Client: A tyrosine on one strand of the target meets side chains from all three CDR loops of my starting nanobody. The target is the bacterial septation protein SpoVG.

Target sequence: MHITEVRITLRNDQKLRAFASITLDDCFVVRGLKVIEGSDRKMFVAMPSKKKTDGTYQDIAHPINNECRTILEDAVLTAYRKEKARQHSVVGSG

Starting nanobody: QVQLVESGGGLVQAGGSLRLSCAASGSIAYIYQMGWYRQAPGKQRELVAVIQSDGTTRYADSVEGRSTISSDNAKNTVYLQLSSLKPEDTAVYYCNANVYPEEDRLRLHQYWGQGTQVTVSS

Structure prediction before any mutation:
């Protein structure tokens, strides 16, 4: 399994920093990933979930082993940092 | 590992008010949503009110205008103020939370409290 594209949508929120989508093997897209600042101030990647009619949330997709989890997290966080740097240089603050 | 502890239930007269509290404890990375559900005897559990981490709230029609949900994010605690109580509000009230716990930051987990009884007398 190869992550062939990551798209980042930055958020101006204290903890929920971005939404992300990933493309697997140039042929399959998973949307609704999140980049979150945890309680330890470290960033992590959360998998998509859906809101049920009763207002609770249900997980819809996630990696099932640590190798896959690491590949996904590294790819999304790398793309997140690149997108932050790009937005910062466009704004020109230094 | 995440636990929800409810308080504030009890017996109250119709027209009265009650304040429910729910504190989340344990190894929490991020709380996405907290809220309150209720179940009366012989009925299905129903949503009462929820509050998301960004402050967005949603209320069931049956309690809108008579309830206020609020949160204290520093204490991981949610409050439900119920007023103008009616006998049909009698139910067990359950706290619910959607949380990213430290041991599994990858996936949103759902947690429930043990429930607190609210009884509204005529």

Consultant: That is the target's Tyr57, with each chain numbered sequentially rather than by an antibody scheme. All structures and outcomes here are computed predictions, not measurements. Each variant is built on the best design so far and compared with it.

Client: In the binder's CDR3, Tyr100 rests against the target's Ile36, Phe44 and Ala46. What does Tyr100Phe do?

Consultant: It is predicted to be neutral, so tyrosine stays. Phenylalanine covers the same residues, which suggests that the hydroxyl adds little in this design.

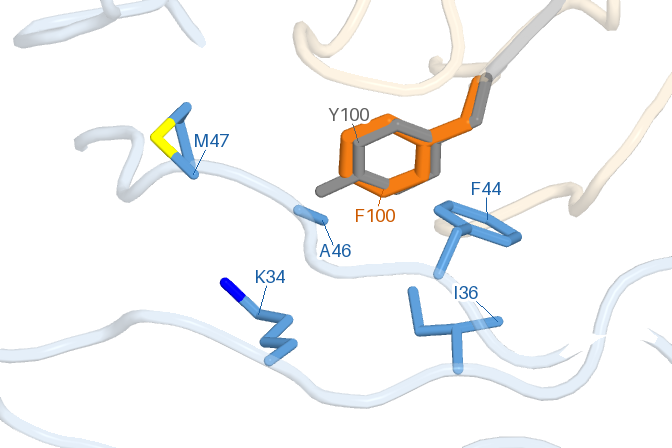
Tyr100Phe near the target's Ile36, Phe44 and Ala46, with the old side chain gray, the new one orange and target residues blue. Only one of the repeated predictions is pictured each time, with dashes for its possible hydrogen bonds; the text counts only contacts that most of the models share.

Client: Arg58 in CDR2 lies near a like charge, the target's Lys51. How about Arg58Tyr?

Consultant: The computed effect is neutral, and arginine remains. Tyrosine removes the charge pairing but finds no lasting contact with the target, so any repulsion there is probably minor.

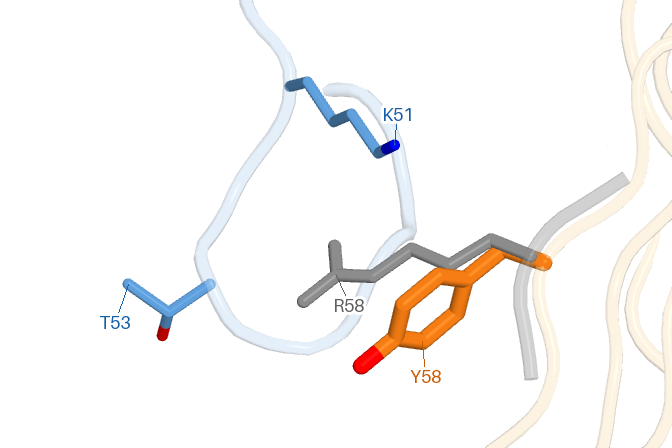
Arg58Tyr beside the target's Lys51 and Thr53.

Client: Arg105 in CDR3 forms a salt bridge with the target's Asp40 and leans on Phe44. What about Arg105Tyr?

Consultant: That is predicted to be deleterious and is dropped. The variant has no reliable placement on the target. Tyrosine cannot form a salt bridge, which may explain the loss.

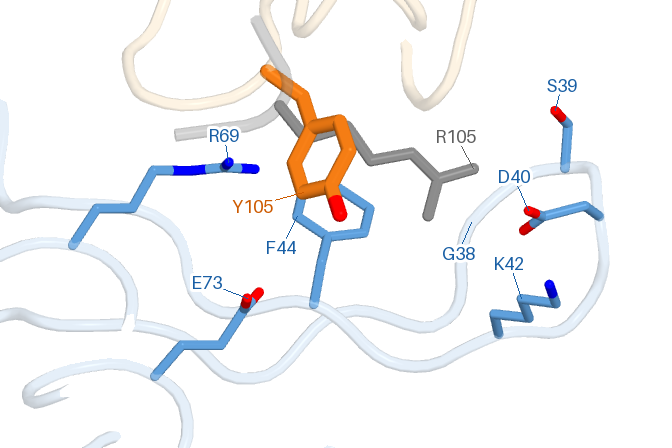
Arg105Tyr laid onto the earlier design's pose, near the target's Asp40 and Phe44.

Client: Back at Tyr100, over the target's Ile36, Phe44 and Ala46, what happens with Tyr100Val?

Consultant: The variant is expected to be a much weaker binder, and its position on the target is uncertain. Valine is hydrophobic but probably too short to cover the surface that a ring does.

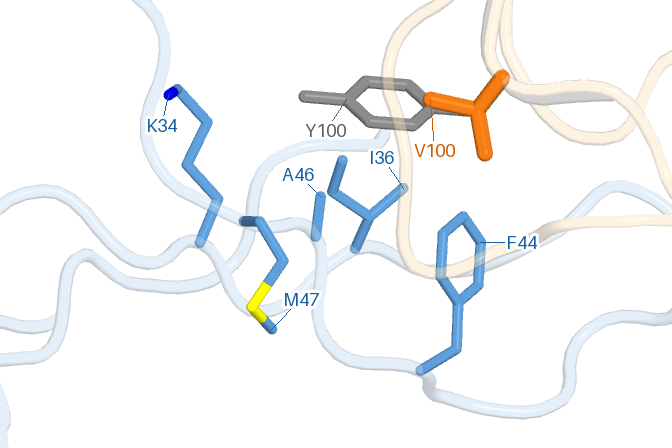
Tyr100Val with the target's Ile36, Phe44 and Ala46.

Client: Ala29 in CDR1 touches the target's Phe44 and shares a backbone hydrogen bond with Ser39. How does Ala29Asn fare?

Consultant: It is computed to be strongly unfavorable, leaving no dependable binding arrangement. A polar amide may sit poorly against the phenyl ring, or may disturb the loop's shape.

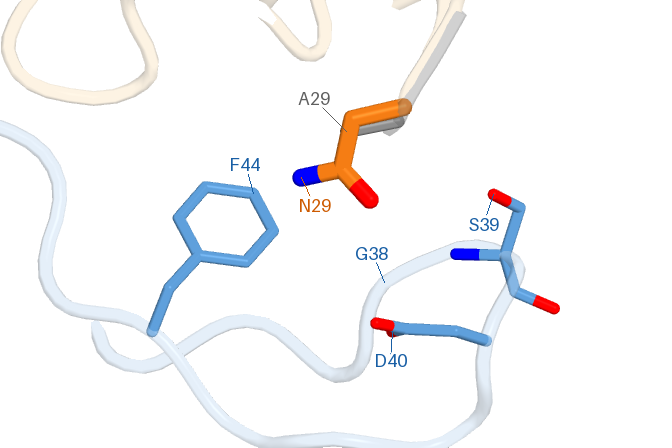
Ala29Asn laid onto the earlier design's pose, near the target's Ser39 and Phe44.

Client: And Ala29Ser, at that same contact with the target's Ser39 and Phe44?

Consultant: This substitution is predicted to be neutral, so the starting design is still the best so far. Serine keeps both the backbone bond and the packing, presumably because it is so close to alanine in size.

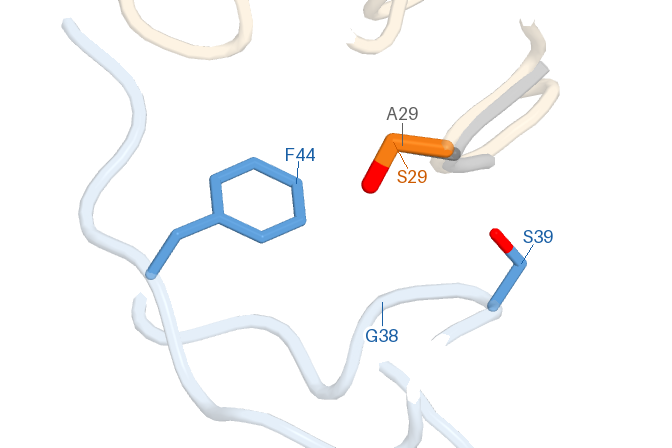
Ala29Ser beside the target's Gly38, Ser39 and Phe44.

Client: Tyr32, also in CDR1, lies against the target's Tyr57. What comes of Tyr32Leu?

Consultant: It is predicted to be beneficial, and the variant becomes the best design so far. Leucine still meets Tyr57. Elsewhere, the binder's Ile28 and Ala29 lose their backbone hydrogen bonds to the target's Ser39, and the binder's Glu102 is no longer near the like charge of the target's Asp40. A smaller side chain may let the loops settle differently, though the contacts alone do not explain the gain.

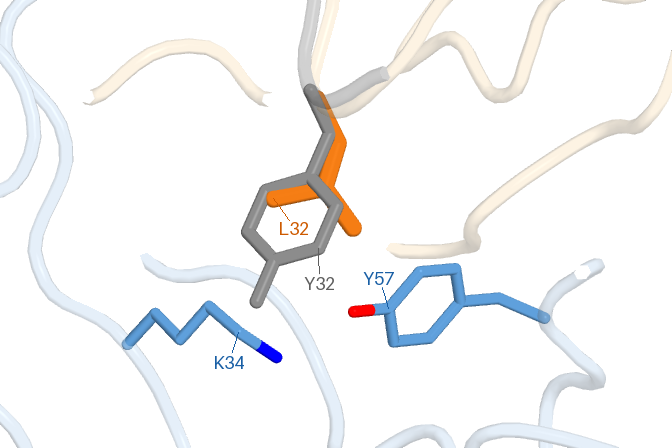
Tyr32Leu next to the target's Lys34 and Tyr57.

Client: With Leu32 in place, Ala29 just touches the target's Phe44. What about Ala29Leu?

Consultant: The prediction is neutral, and alanine is kept. Leucine also rests on Phe44. In CDR3, Arg105 gains a salt bridge to the target's Glu73 and Leu106 reaches its Ile64 and Asn65, while Arg107 stops packing against its Asp59. Since leucine fits here, bulk alone is unlikely to explain the asparagine result.

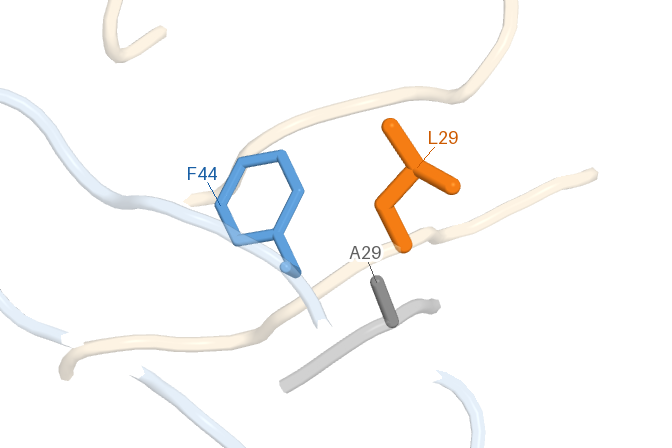
Ala29Leu against the target's Phe44.

Client: Arg107 in CDR3 lies along the target's Asp59 and His62, with a salt bridge to Asp59. What does Arg107His do?

Consultant: It is predicted to destabilize the complex severely, and no convincing bound arrangement emerges. Histidine is shorter, stiffer and mostly uncharged, so it probably suits the aspartate poorly.

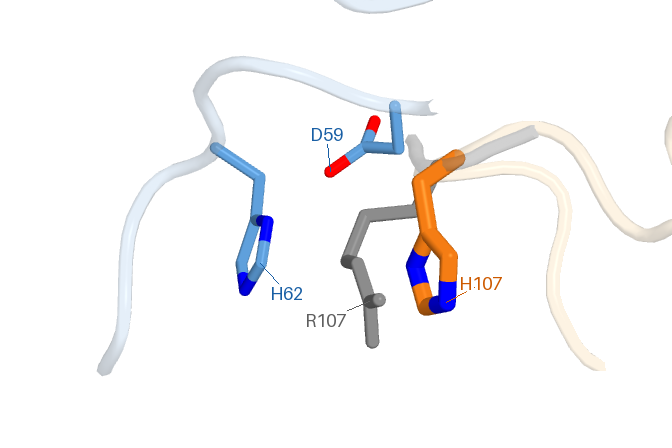
Arg107His with the target's Asp59 and His62.

Client: Suppose Arg107Ile replaces that same contact with the target's Asp59 and His62?

Consultant: A weaker binder is expected, so arginine stays. Isoleucine touches both residues but loses the salt bridge. Packing without a positive charge seems insufficient here.

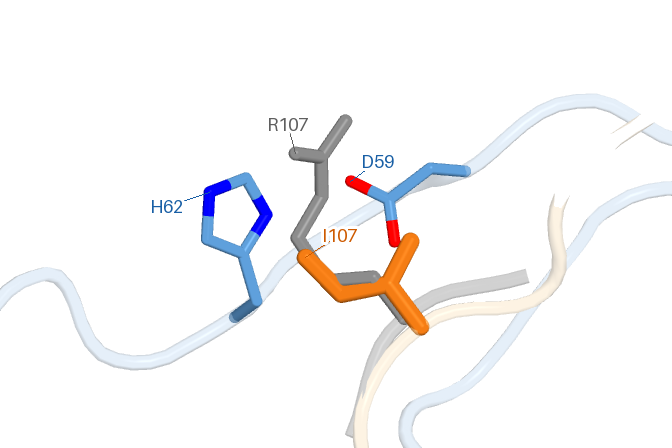
Arg107Ile beside the target's Asp59 and His62.

Client: How does Tyr100Leu do on the patch that the tyrosine covers, the target's Ile36, Phe44 and Ala46?

Consultant: It is computed to be highly unfavorable, with no trustworthy placement. Leucine is larger than valine and still does not substitute, which points to a need for a flat aromatic ring.

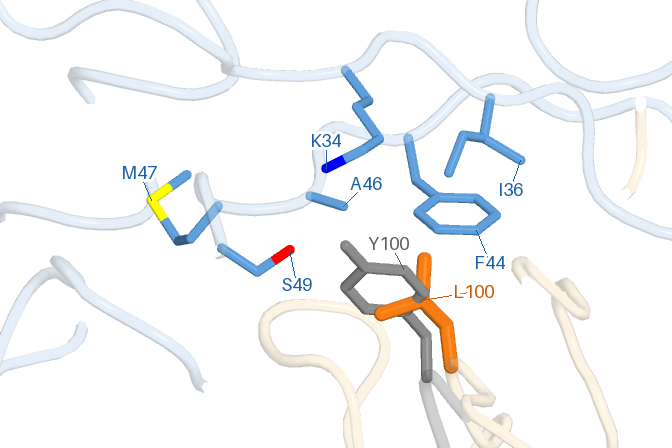
Tyr100Leu near the target's Ile36, Phe44 and Ala46.

Client: Leu108 in CDR3 contacts the target's Ser49 and Tyr57. What is the effect of Leu108Thr?

Consultant: The predicted effect is deleterious, and leucine is retained. Threonine turns to the target's Asp59, touching it and hydrogen bonding through both side chain and backbone. The binder's Leu106 picks up the target's Ile64 and Asn65, but Leu32 loses Tyr57 and Arg107 no longer packs on Asp59. The new polar bonds apparently cannot repay the lost hydrophobic cover on Tyr57.

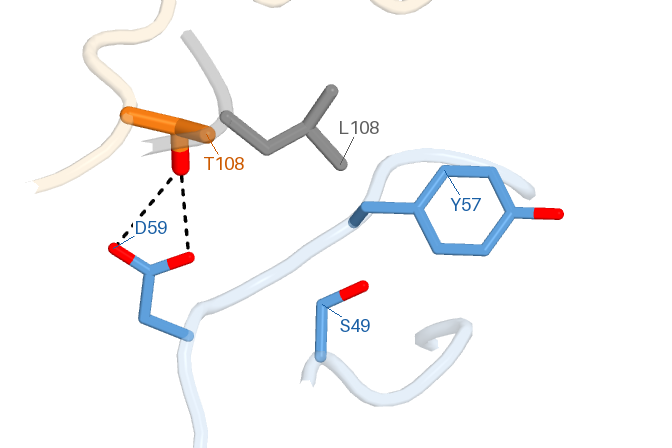
Leu108Thr among the target's Ser49, Tyr57 and Asp59.

Client: Arg105 pairs with the target's Asp40 and rests on Phe44. What about Arg105Lys?

Consultant: It is predicted to destabilize the complex and is not kept. Lysine holds on to Phe44 and makes a backbone hydrogen bond to the target's Arg69, but the salt bridge is gone. The binder's Leu108 gains a backbone bond to the target's Asp59, while Arg107 loses its packing there. Together with the tyrosine result, this suggests that Asp40 calls for arginine's reach and broad charged tip.

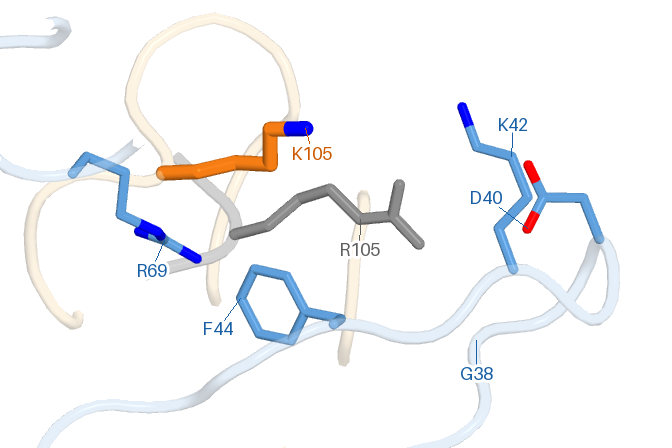
Arg105Lys near the target's Asp40, Phe44 and Arg69.

Client: And Arg107Gln, where arginine bridges to the target's Asp59 and touches His62?

Consultant: That is computed to be unfavorable. Glutamine keeps only His62, although the binder's Ile28 regains its backbone bond to the target's Ser39. A fairly long but neutral side chain does not appear to hold Asp59.

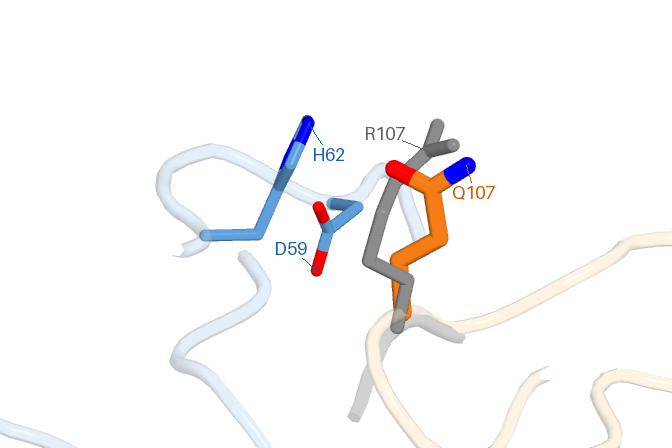
Arg107Gln with the target's Asp59 and His62.

Client: What about Tyr100Thr, in place of the ring on the target's Ile36, Phe44 and Ala46?

Consultant: The variant is expected to bind far more weakly, and how it would dock is unclear. Threonine has a hydroxyl but no ring, again suggesting that the ring is what matters.

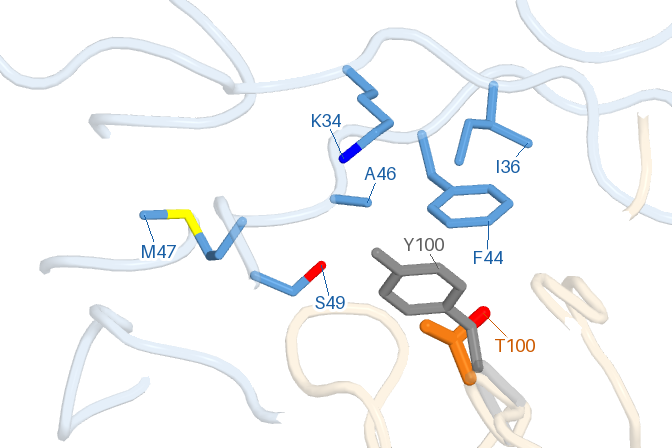
Tyr100Thr near the target's Ile36, Phe44 and Ala46.

Client: How does Arg107Lys compare with arginine's packing on the target's His62 and Asp59, and its salt bridge to the latter?

Consultant: Lysine is predicted to be beneficial, and it joins Leu32 in the best design so far. It lies against both residues, though without a salt bridge, so that bond cannot be essential. A long, flexible, positive side chain near Asp59 best fits all the results here. The contacts do not show why lysine beats arginine.

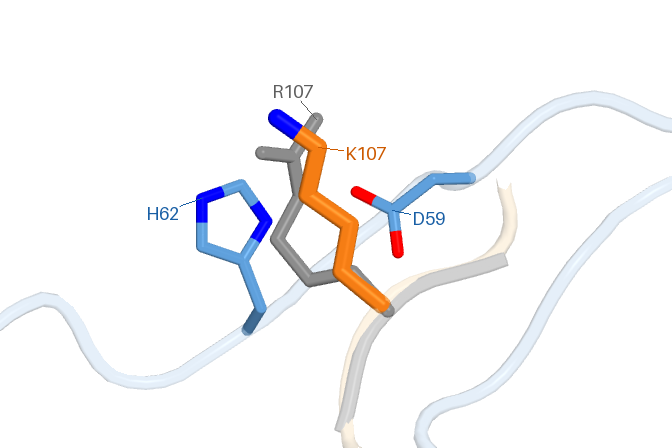
Arg107Lys alongside the target's Asp59 and His62.

Client: Tyr30 in CDR1 sits against the target's Lys15 and Ile36. What does Tyr30Phe do?

Consultant: It is computed to be unfavorable, so tyrosine stays. Phenylalanine keeps both contacts and the binder's Ala29 recovers its backbone bond with the target's Ser39, but Tyr100 loses a hydrogen bond it has been making to the backbone of the target's Met47. The hydroxyl of Tyr30 may help position the loops indirectly.

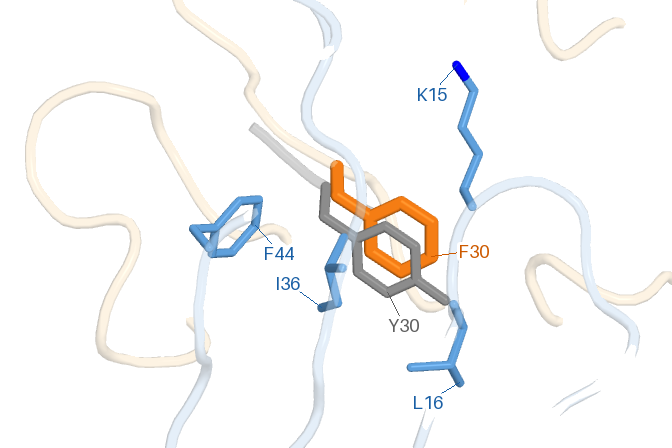
Tyr30Phe near the target's Lys15, Leu16, Ile36 and Phe44.

Client: Gln110 in CDR3 touches the target's Thr56. How about Gln110Tyr?

Consultant: It is predicted to be strongly deleterious and is dropped. No reliable arrangement of the complex emerges. A rigid ring may crowd the space beside Thr56, but there are no contacts to confirm that.

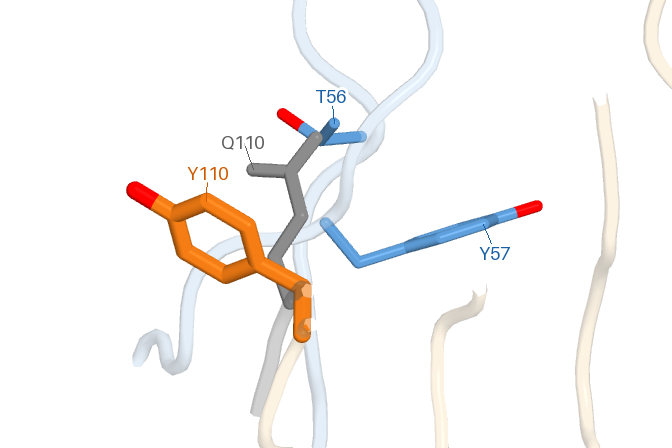
Gln110Tyr beside the target's Thr56 and Tyr57.

Client: Leu106 in CDR3 contacts the target's Met47 and Arg69, and shares a backbone hydrogen bond with Met47. What comes of Leu106Met?

Consultant: It is predicted to stabilize the complex greatly, and it is carried forward. Methionine keeps those interactions and adds the target's Val45 and Pro63. Its longer, unbranched side chain probably reaches further into this largely hydrophobic pocket between strand, loop and helix.

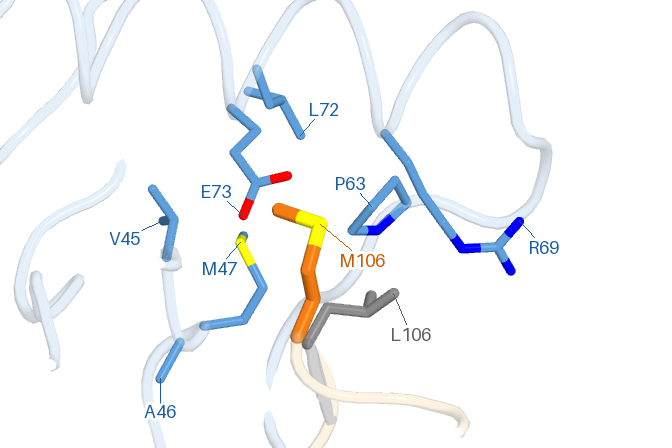
Leu106Met among the target's Val45, Met47, Pro63 and Arg69.

Client: Which design is best overall?

Consultant: The one carrying Tyr32Leu, Arg107Lys and Leu106Met. It is expected to be a much stronger binder than the starting nanobody, and its interface is predicted with confidence.

Final sequence: QVQLVESGGGLVQAGGSLRLSCAASGSIAYILQMGWYRQAPGKQRELVAVIQSDGTTRYADSVEGRSTISSDNAKNTVYLQLSSLKPEDTAVYYCNANVYPEEDRMKLHQYWGQGTQVTVSS

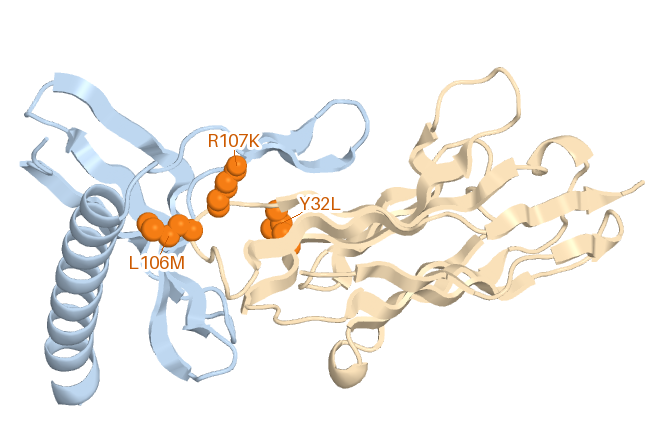
The whole final complex, with the target pale blue, the binder pale orange and the side chains that differ from the start as orange spheres.

Client: So what does this target want from a binder?

Consultant: The predictions favor well-shaped hydrophobic contacts: methionine at binder position 106 for the pocket around the target's Val45, Met47 and Pro63, leucines at 32 and 108 against its Tyr57, and an aromatic ring at 100 over its Ala46. They also favor tyrosine at 30 by the target's Lys15 and Ile36, arginine at 105 for its Asp40, and lysine at 107 by its Asp59 and His62.

The binder's Gln33, Tyr37, Gln52 and Asn98 supply modelled hydrogen bonds along the target's Asp54 to Tyr57, though no variant tests them. Position 29 tolerates alanine, serine or leucine, and position 58 seems to matter little.

The predictions argue against losing the ring at 100, the arginine at 105, the positive charge at 107 or the hydroxyl at 30. They also disfavor asparagine at 29, tyrosine at 110, and trading the leucine at 108 for threonine's hydrogen bonds.